The target was an HPt domain-containing protein from Sordariomycetes.

Target sequence: MAELGDNVDRATFDQILEMDDSEEDREFSKPLIMGFFEQAAETFDKMDVALKQKNLKELYALGHFLKGSSATLGFTKVRDSCQIIQQYGNGVTLDNTPEPDQGVCISQIASALTQAKRDMEELKKLLLVFFNAEI

Starting binder sequence: MSASEILRRALRELKEVIEKIKEGMSFEDALKELEEKIRDFPDWLRTQFAEFLRKYARRLRRR

In silico complex, binder last:
Amino acid sequence: MAELGDNVDRATFDQILEMDDSEEDREFSKPLIMGFFEQAAETFDKMDVALKQKNLKELYALGHFLKGSSATLGFTKVRDSCQIIQQYGNGVTLDNTPEPDQGVCISQIASALTQAKRDMEELKKLLLVFFNAEI
Amino acid sequence: MSASEILRRALRELKEVIEKIKEGMSFEDALKELEEKIRDFPDWLRTQFAEFLRKYARRLRRR
């Protein structure tokens, strides 16, 4: 179980680590993950704006983007929170049934965005420990 | 293609291009080959792979 737990899909994460020539240098994995954090922060800012505008179409697109990015790197908690954003951005509940009340969709997305930000901060803490512990 | 399959493919392509650089392929040719193979990937991922390849080529040139 490593300290990463449910935050990271181990098989996907190990594939990223394999690109490093040595654990000492992390020249591939660390910059890749830091780049993801930068992209995620920008995406969260855009989601905040889209929420104020009640722009469900934009929230769907941003949720889809960050879900795909996080899934690619194996960041499963962030992925799952973004799935919620994506679905309500498309007017659909987690059970795949229509949600015609736009206010409900916005409320669910706002809650999921808060959770996605918490998931991201937890992920950052775990990865900081992981990379430092490998020294 | 699932996100996991995208990453696997991208990592495989990067490894192949790195081996070609070790065998003498120029950085410009290697980057062109890599970018063609991953052009459908998210922009941020393509950027990070290109930056890594550039750093790798510089390190190899120094010795």
């Amino acid at each position: 179980m490593a300290e990463l737990g449910d935050n990271v899909d181990r098989a996907t994460f190990d594939q990223i680590l394999e690109m490093d020539d040595s654990e000492e240098d992390r020249e591939f994995s660390k910059p890749l993950i830091m780049g993801f954090f930068e992209q995620a922060a920008e995406t969260f800012d855009k989601m905040d704006v889209a929420l104020k505008q009640k722009n469900l179409k934009e929230l769907y697109a941003l949720g889809h983007f960050l879900k795909g990015s996080s899934a690619t790197l194996g960041f499963t908690k962030v992925r799952d929170s973004c799935q919620i954003i994506q679905q309500y951005g498309n007017g659909v509940t987690l059970d795949n049934t229509p949600e015609p009340d736009q206010g409900v969709c916005i409320s669910q997305i706002a809650s999921a965005l808060t959770q996605a930000k918490r998931d991201m901060e937890e992920l950052k803490k775990l990865l900081l420990v992981f990379f430092n512990a490998e020294i | 293609m699932s996100a996991s399959e995208i990453l696997r493919r991208a990592l495989r392509e990067l490894k192949e291009v790195i081996e070609k650089i070790k065998e003498g392929m120029s950085f410009e040719d290697a980057l062109k080959e890599l970018e063609e193979k991953i052009r459908d990937f998210p922009d941020w991922l393509r950027t990070q792979f290109a930056e890594f390849l550039r750093k790798y080529a510089r390190r190899l040139r120094r010795r």

All structures and outcomes described here were predicted by computation, and none was measured experimentally.

## Trial 1: Phe49

Swapping the binder's phenylalanine 49 to asparagine was predicted to reduce affinity for the target. From the third helix, the ring had rested against the target's Phe28 and Leu32, a nonpolar surface probably ill suited to a small amide. The variant could not be placed reliably, and the starting design remained the running best.

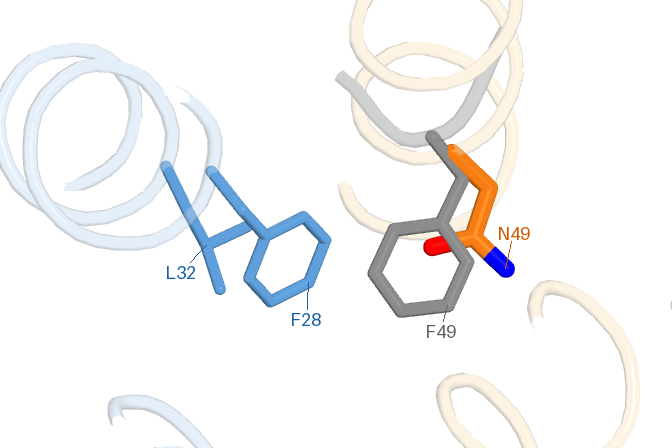
Phenylalanine 49 (old side chain, gray) to asparagine (new, orange), overlaid on the earlier pose beside the target's Phe28 and Leu32 (blue). Only one of the repeated predictions is pictured each time, with dashes for its possible hydrogen bonds; the text follows the consensus of the predictions, so the two can differ.

## Trial 2: Phe49

Against the running best, phenylalanine 49 to arginine was predicted to make a poorer binder, and was not kept. Its placement was again uncertain. Arginine offered length, but presumably brought an unwelcome charge to the target's Phe28 and Leu32.

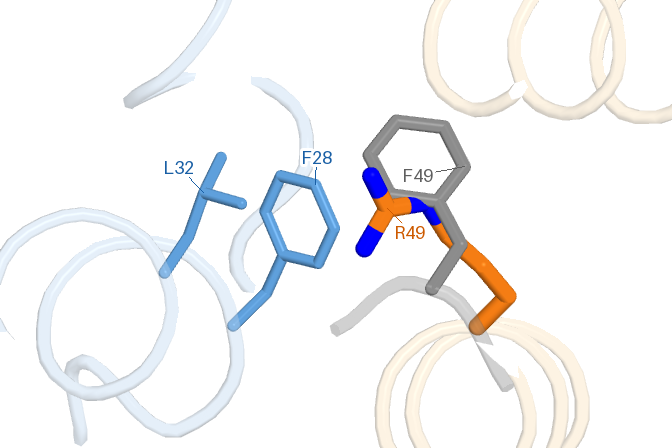
Phenylalanine 49 to arginine, with the target's Phe28 and Leu32.

## Trial 3: Arg59

Following the swap of arginine 59 to glycine, the target was expected to be bound about as well as before. This third-helix arginine had formed a salt bridge with Glu27, in a target loop, whereas glycine made no lasting contact. The bridge thus seemed dispensable in this design, although arginine was retained.

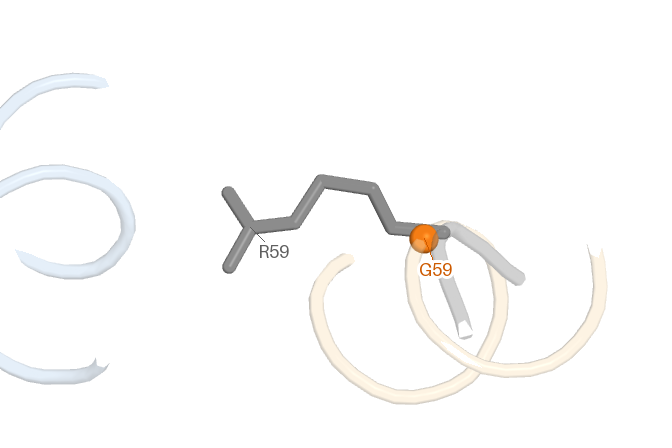
Arginine 59 to glycine, with the old binder overlaid on the new pose and no target residue near enough to show.

## Trial 4: Leu11

With leucine 11 to serine, the modelled complex seemed about as tightly bound, and the running best stood. In the first helix, leucine had touched the target's Gln15, Met19 and Phe28. Serine could hardly cover the same surface, but the variant's pose was uncertain, leaving the neutral outcome unexplained.

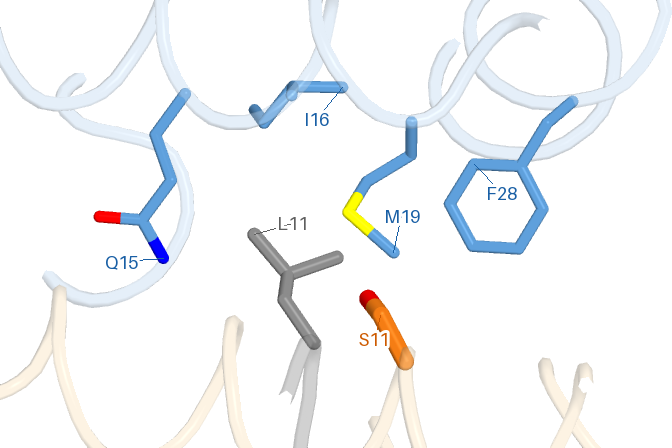
Leucine 11 to serine, with the target's Gln15, Ile16, Met19 and Phe28.

## Trial 5: Ala3

In the model, alanine 3 to proline appeared to improve binding, and the variant became the running best. Both residues lay against the target's Ala71 and Thr72. Proline is well tolerated at the beginning of a helix, and may have stiffened the first turn or fitted these partners more closely.

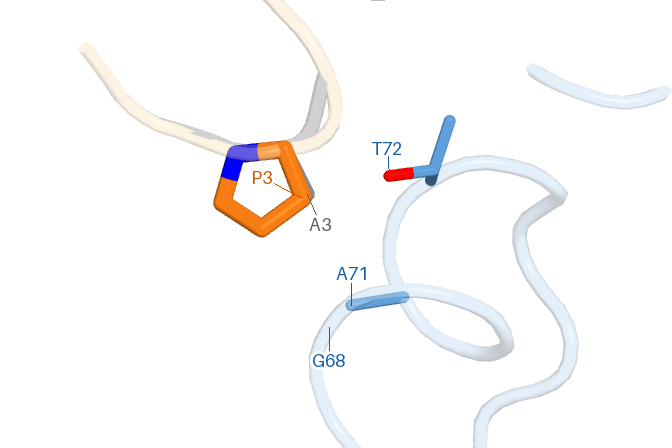
Alanine 3 to proline, with the target's Gly68, Ala71 and Thr72.

## Trial 6: Phe52

The swap of phenylalanine 52 to tyrosine enhanced predicted affinity and was carried forward. This third-helix ring stayed against the target's Glu27 and Phe28, while the binder's Arg59 lost a salt bridge to the target's Asp25. Tyrosine added a hydroxyl capable of hydrogen bonding, but the contacts did not account for the gain.

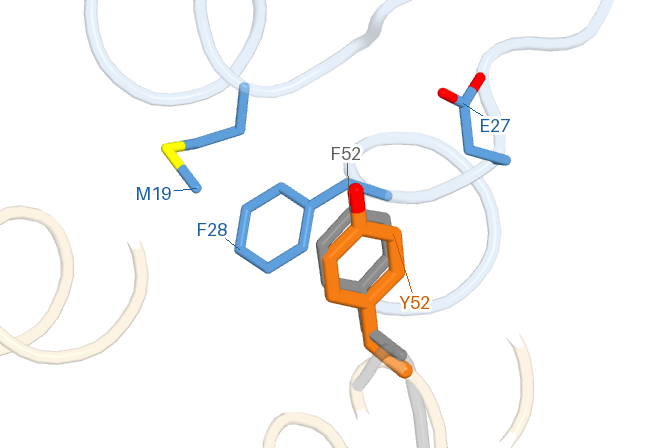
Phenylalanine 52 to tyrosine, with the target's Met19, Glu27 and Phe28.

## Trial 7: Leu7

Relative to the running best, leucine 7 to glutamate was predicted to weaken binding, and was discarded. Leucine had reached from the first helix to the target's Ile16 and Thr72. No dependable pose emerged for the variant, plausibly because a carboxylate is costly to bury against such a surface.

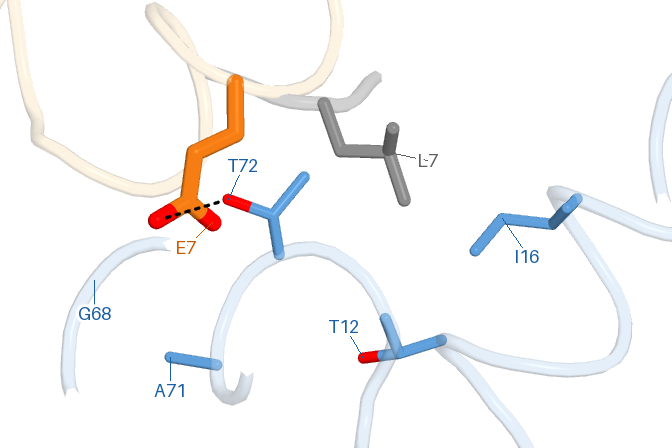
Leucine 7 to glutamate, with target residues including Ile16 and Thr72.

## Trial 8: Phe49

After phenylalanine 49 to asparagine, now made in the updated design, the target was expected to be bound far worse than by the running best. The ring's partner here had been the target's Phe28, and losing that aromatic pairing probably mattered. The variant had no reliable placement and was dropped.

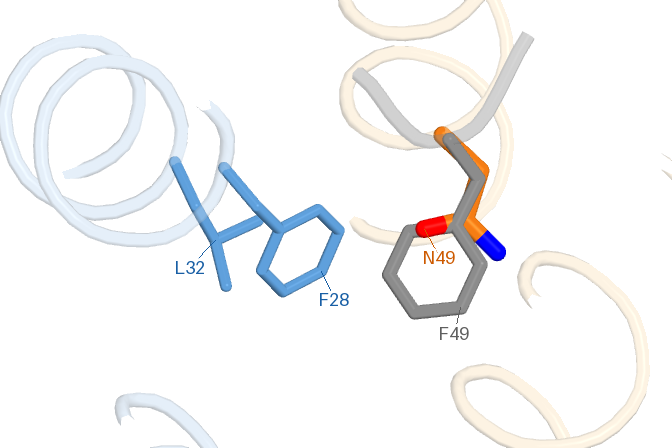
Phenylalanine 49 to asparagine, beside the target's Phe28 and Leu32.

## Trial 9: Arg59

With arginine 59 to histidine, the computed complex seemed more loosely bound, so arginine stayed. The salt bridge to the target's Glu27 disappeared and the binder shifted. Its Leu14 lost contact with the target's Met19, and its Trp44 lost a hydrogen bond to the target's Ser69. Since glycine had been tolerated earlier, the missing bridge alone was an incomplete explanation.

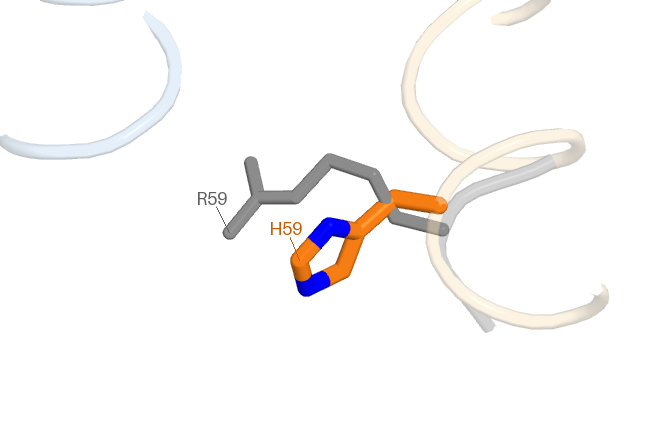
Arginine 59 to histidine, with the old binder overlaid on the new pose and no target residue within drawing range.

## Trial 10: Phe49

In the model, phenylalanine 49 to alanine left the binder far worse at binding, and it was rejected. The pose was once more uncertain. Alanine was nonpolar but presumably too short to reach the target's Phe28. Together with asparagine and arginine, it suggested that this position needed both bulk and hydrophobicity.

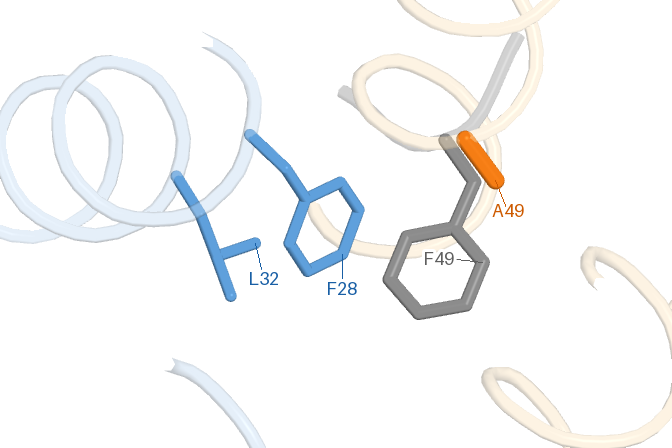
Alanine in place of phenylalanine 49, with the target's Phe28 and Leu32.

## Trial 11: Leu7

The leucine 7 to serine swap reduced predicted affinity and was not adopted. Serine still touched the target's Thr72 and hydrogen-bonded to its backbone, but no longer reached Ile16. The binder's Leu11 also lost the target's Met19, while its Arg8 gained a salt bridge to Asp9 and contacts with Ala11 and Thr12. These gains apparently could not replace the lost hydrophobic contacts.

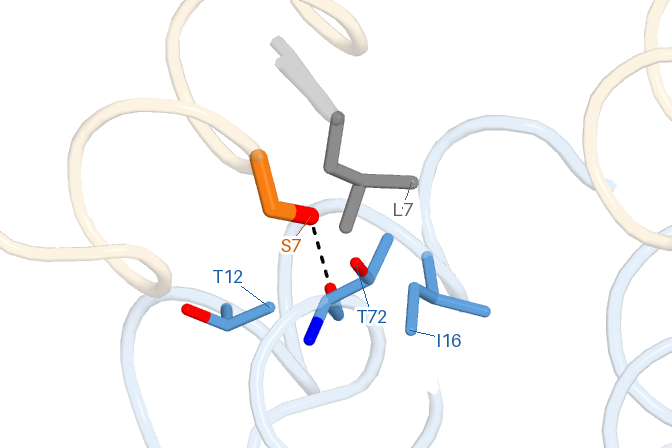
Leucine 7 to serine, with the target's Thr12, Ile16 and Thr72.

## Trial 12: Tyr56

Against the running best, tyrosine 56 to isoleucine was predicted to make a far better binder, and it was carried forward. The third-helix tyrosine had only grazed the target's Asp21, and isoleucine had no persistent target partner. Elsewhere, the binder's Ser4, Leu7 and Leu11 gained the target's Thr12, Leu73 and Ile16, respectively, although Trp44 lost its contact and hydrogen bond with Ser69. The benefit was probably indirect, arising from closer seating of the first helix.

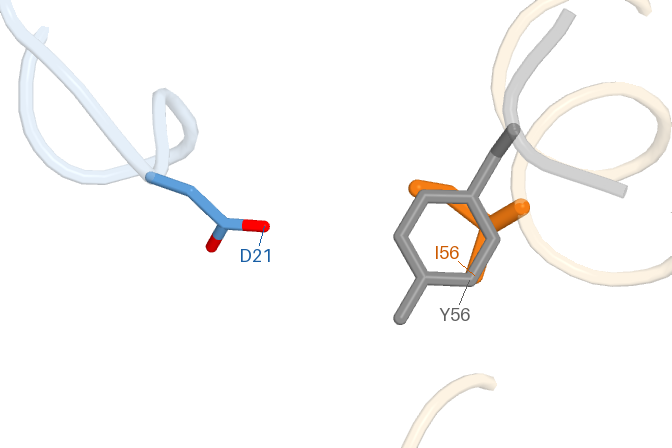
Tyrosine 56 to isoleucine, with the target's Asp21.

## Trial 13: Arg8

Following arginine 8 to asparagine, the target was expected to be bound about equally well, and the running best was unchanged. This first-helix arginine had touched the target's Thr12 and Gln15, with a backbone hydrogen bond to the latter. Asparagine kept only the Gln15 contact, implying that the other interactions contributed little.

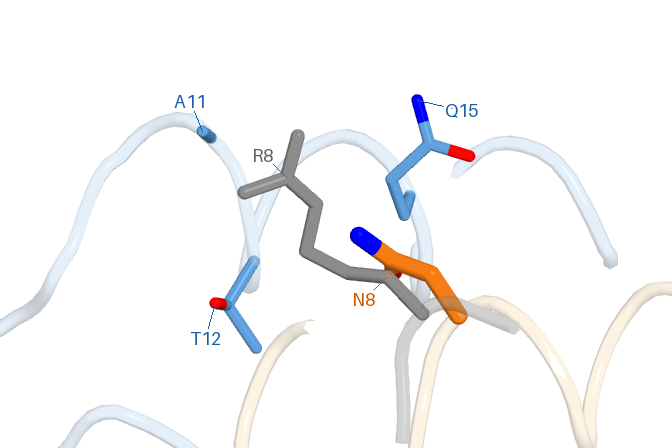
Arginine 8 to asparagine, with the target's Ala11, Thr12 and Gln15.

## Trial 14: Ile18

With isoleucine 18 to valine, the predicted complex seemed about as tightly bound, and isoleucine was kept. Shortening this first-helix side chain removed only a glancing contact with the target's Met19, consistent with a position at the margin of the interface.

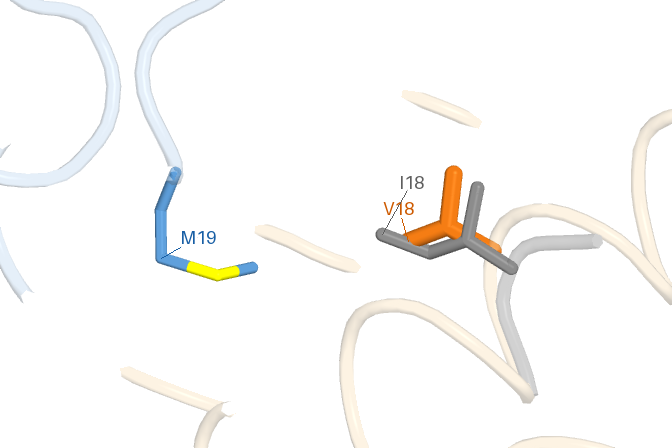
Isoleucine 18 to valine, with the target's Met19.

## Trial 15: Arg8

In the model, arginine 8 to isoleucine appeared to strengthen binding, giving a new running best. Like asparagine, isoleucine touched only the target's Gln15, but its branched hydrocarbon may have lain more favorably along that side chain. The binder's Trp44 also regained its hydrogen bond to the target's Ser69.

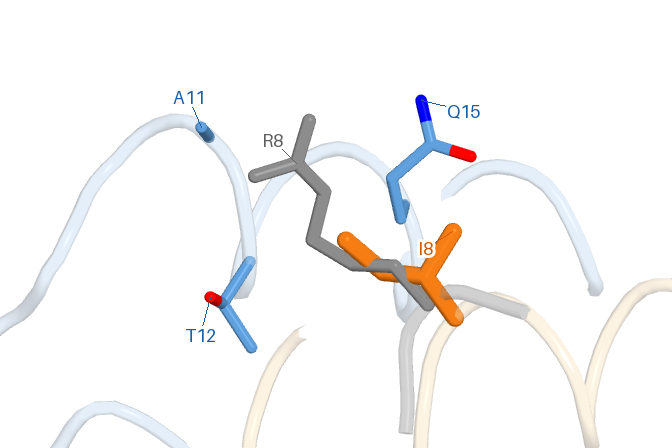
Isoleucine in place of arginine 8, with the target's Ala11, Thr12 and Gln15.

## Trial 16: Trp44

The tryptophan 44 to phenylalanine swap sharply reduced predicted affinity and was discarded. This third-helix residue still met the target's Leu32, Gly35, Phe36, Gln39 and Leu73, but lost Phe65 and the hydrogen bond to Ser69. The binder's Pro3, Ser4 and Leu7 also lost Thr72, Thr12 and Leu73, respectively. Because trial 12 had improved despite losing that bond, the indole's size probably mattered as well.

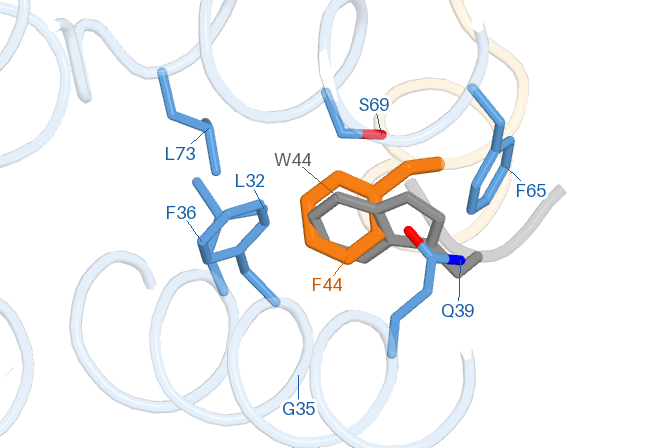
Tryptophan 44 to phenylalanine, with target residues including Leu32, Phe36, Phe65, Ser69 and Leu73.

## Trial 17: Tyr52

Against the running best, reverting tyrosine 52 to phenylalanine was predicted to leave binding essentially unchanged, and tyrosine stayed. A hydrogen bond that tyrosine by now made to the target's Met19 backbone was lost, while contact with Glu27 and Phe28 persisted. The advantage seen in trial 6 therefore seemed to depend on the surrounding design.

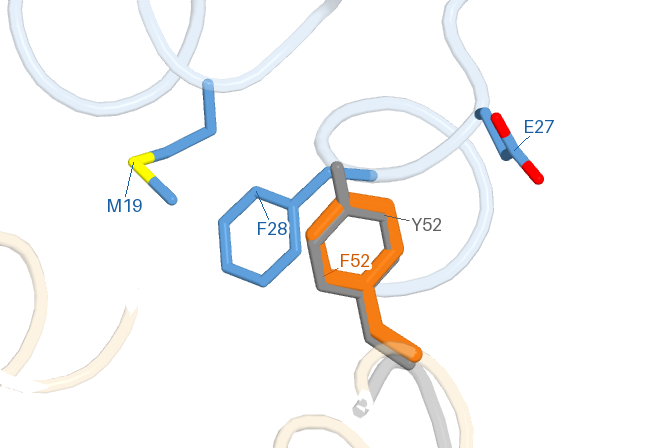
Tyrosine 52 to phenylalanine, with the target's Met19, Glu27 and Phe28.

## Trial 18: Leu11

After leucine 11 to isoleucine, the target was expected to be bound far worse, and the swap was rejected. Both isomers touched the target's Gln15, Ile16, Met19 and Phe28, although the binder's Tyr52 gained contact with Met19 and its Trp44 lost Leu32. Branching next to the backbone may have disturbed the fit. Serine's earlier neutrality, in a different design and an uncertain pose, kept this inference tentative.

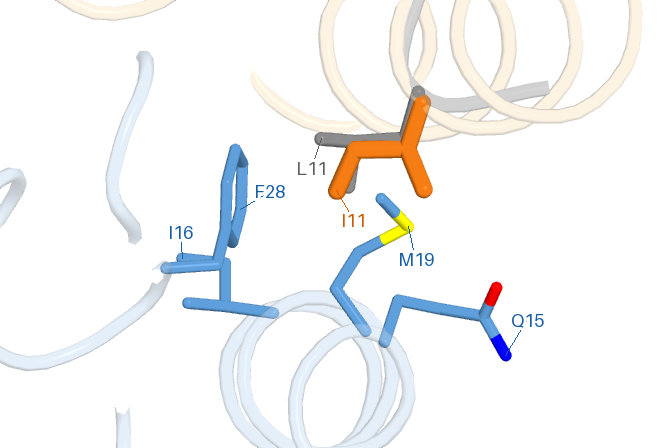
Leucine 11 to isoleucine, with the target's Gln15, Ile16, Met19 and Phe28.

## Trial 19: Arg59

With arginine 59 to glutamate, the modelled complex seemed far more loosely bound, and arginine was retained. The salt bridge to the target's Glu27 vanished and the binder adopted a different pose. Repulsion between the carboxylates could explain why this swap cost more than glycine or histidine had in earlier designs.

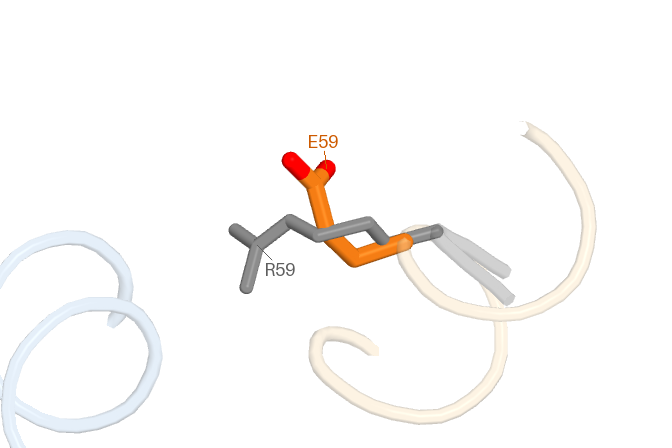
Arginine 59 to glutamate, with the old binder overlaid on the new pose and no target residue close enough to appear.

## The final design and the target's preferences

The best design overall combined alanine 3 to proline, arginine 8 to isoleucine, phenylalanine 52 to tyrosine and tyrosine 56 to isoleucine. It was predicted to bind far better than the starting design, with a confidently modelled interface.

Final binder sequence: MSPSEILIRALRELKEVIEKIKEGMSFEDALKELEEKIRDFPDWLRTQFAEYLRKIARRLRRR

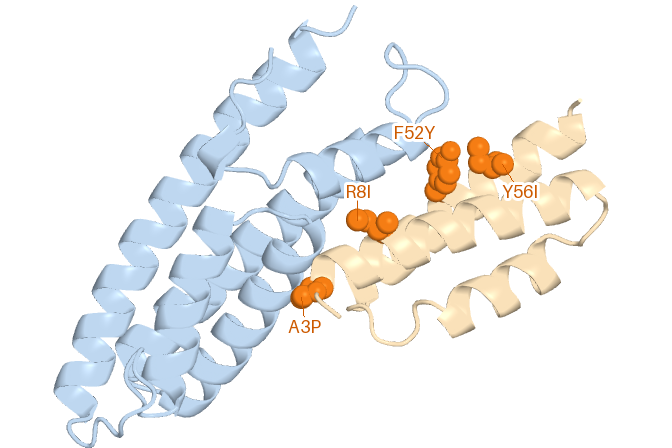
The final complex, with the target in pale blue, the binder in pale orange and the side chains changed from the start as orange spheres.

The predictions favored a largely hydrophobic interface carried by the binder's first and third helices. They called for tryptophan at position 44, near the target's Phe36, Phe65 and Ser69, and a large nonpolar ring at 49, against Phe28. Leucine suited position 7, against Ile16, Thr72 and Leu73, and position 11, against Ile16, Met19 and Phe28. Proline at 3 and isoleucine at 8 and 56 were favorable, either phenylalanine or tyrosine ultimately served at 52, and arginine at 59 complemented the target's Glu27. The predictions argued against polar or charged residues at 7 and 49, smaller side chains at 44 and 49, isoleucine at 11, and histidine or, especially, glutamate at 59.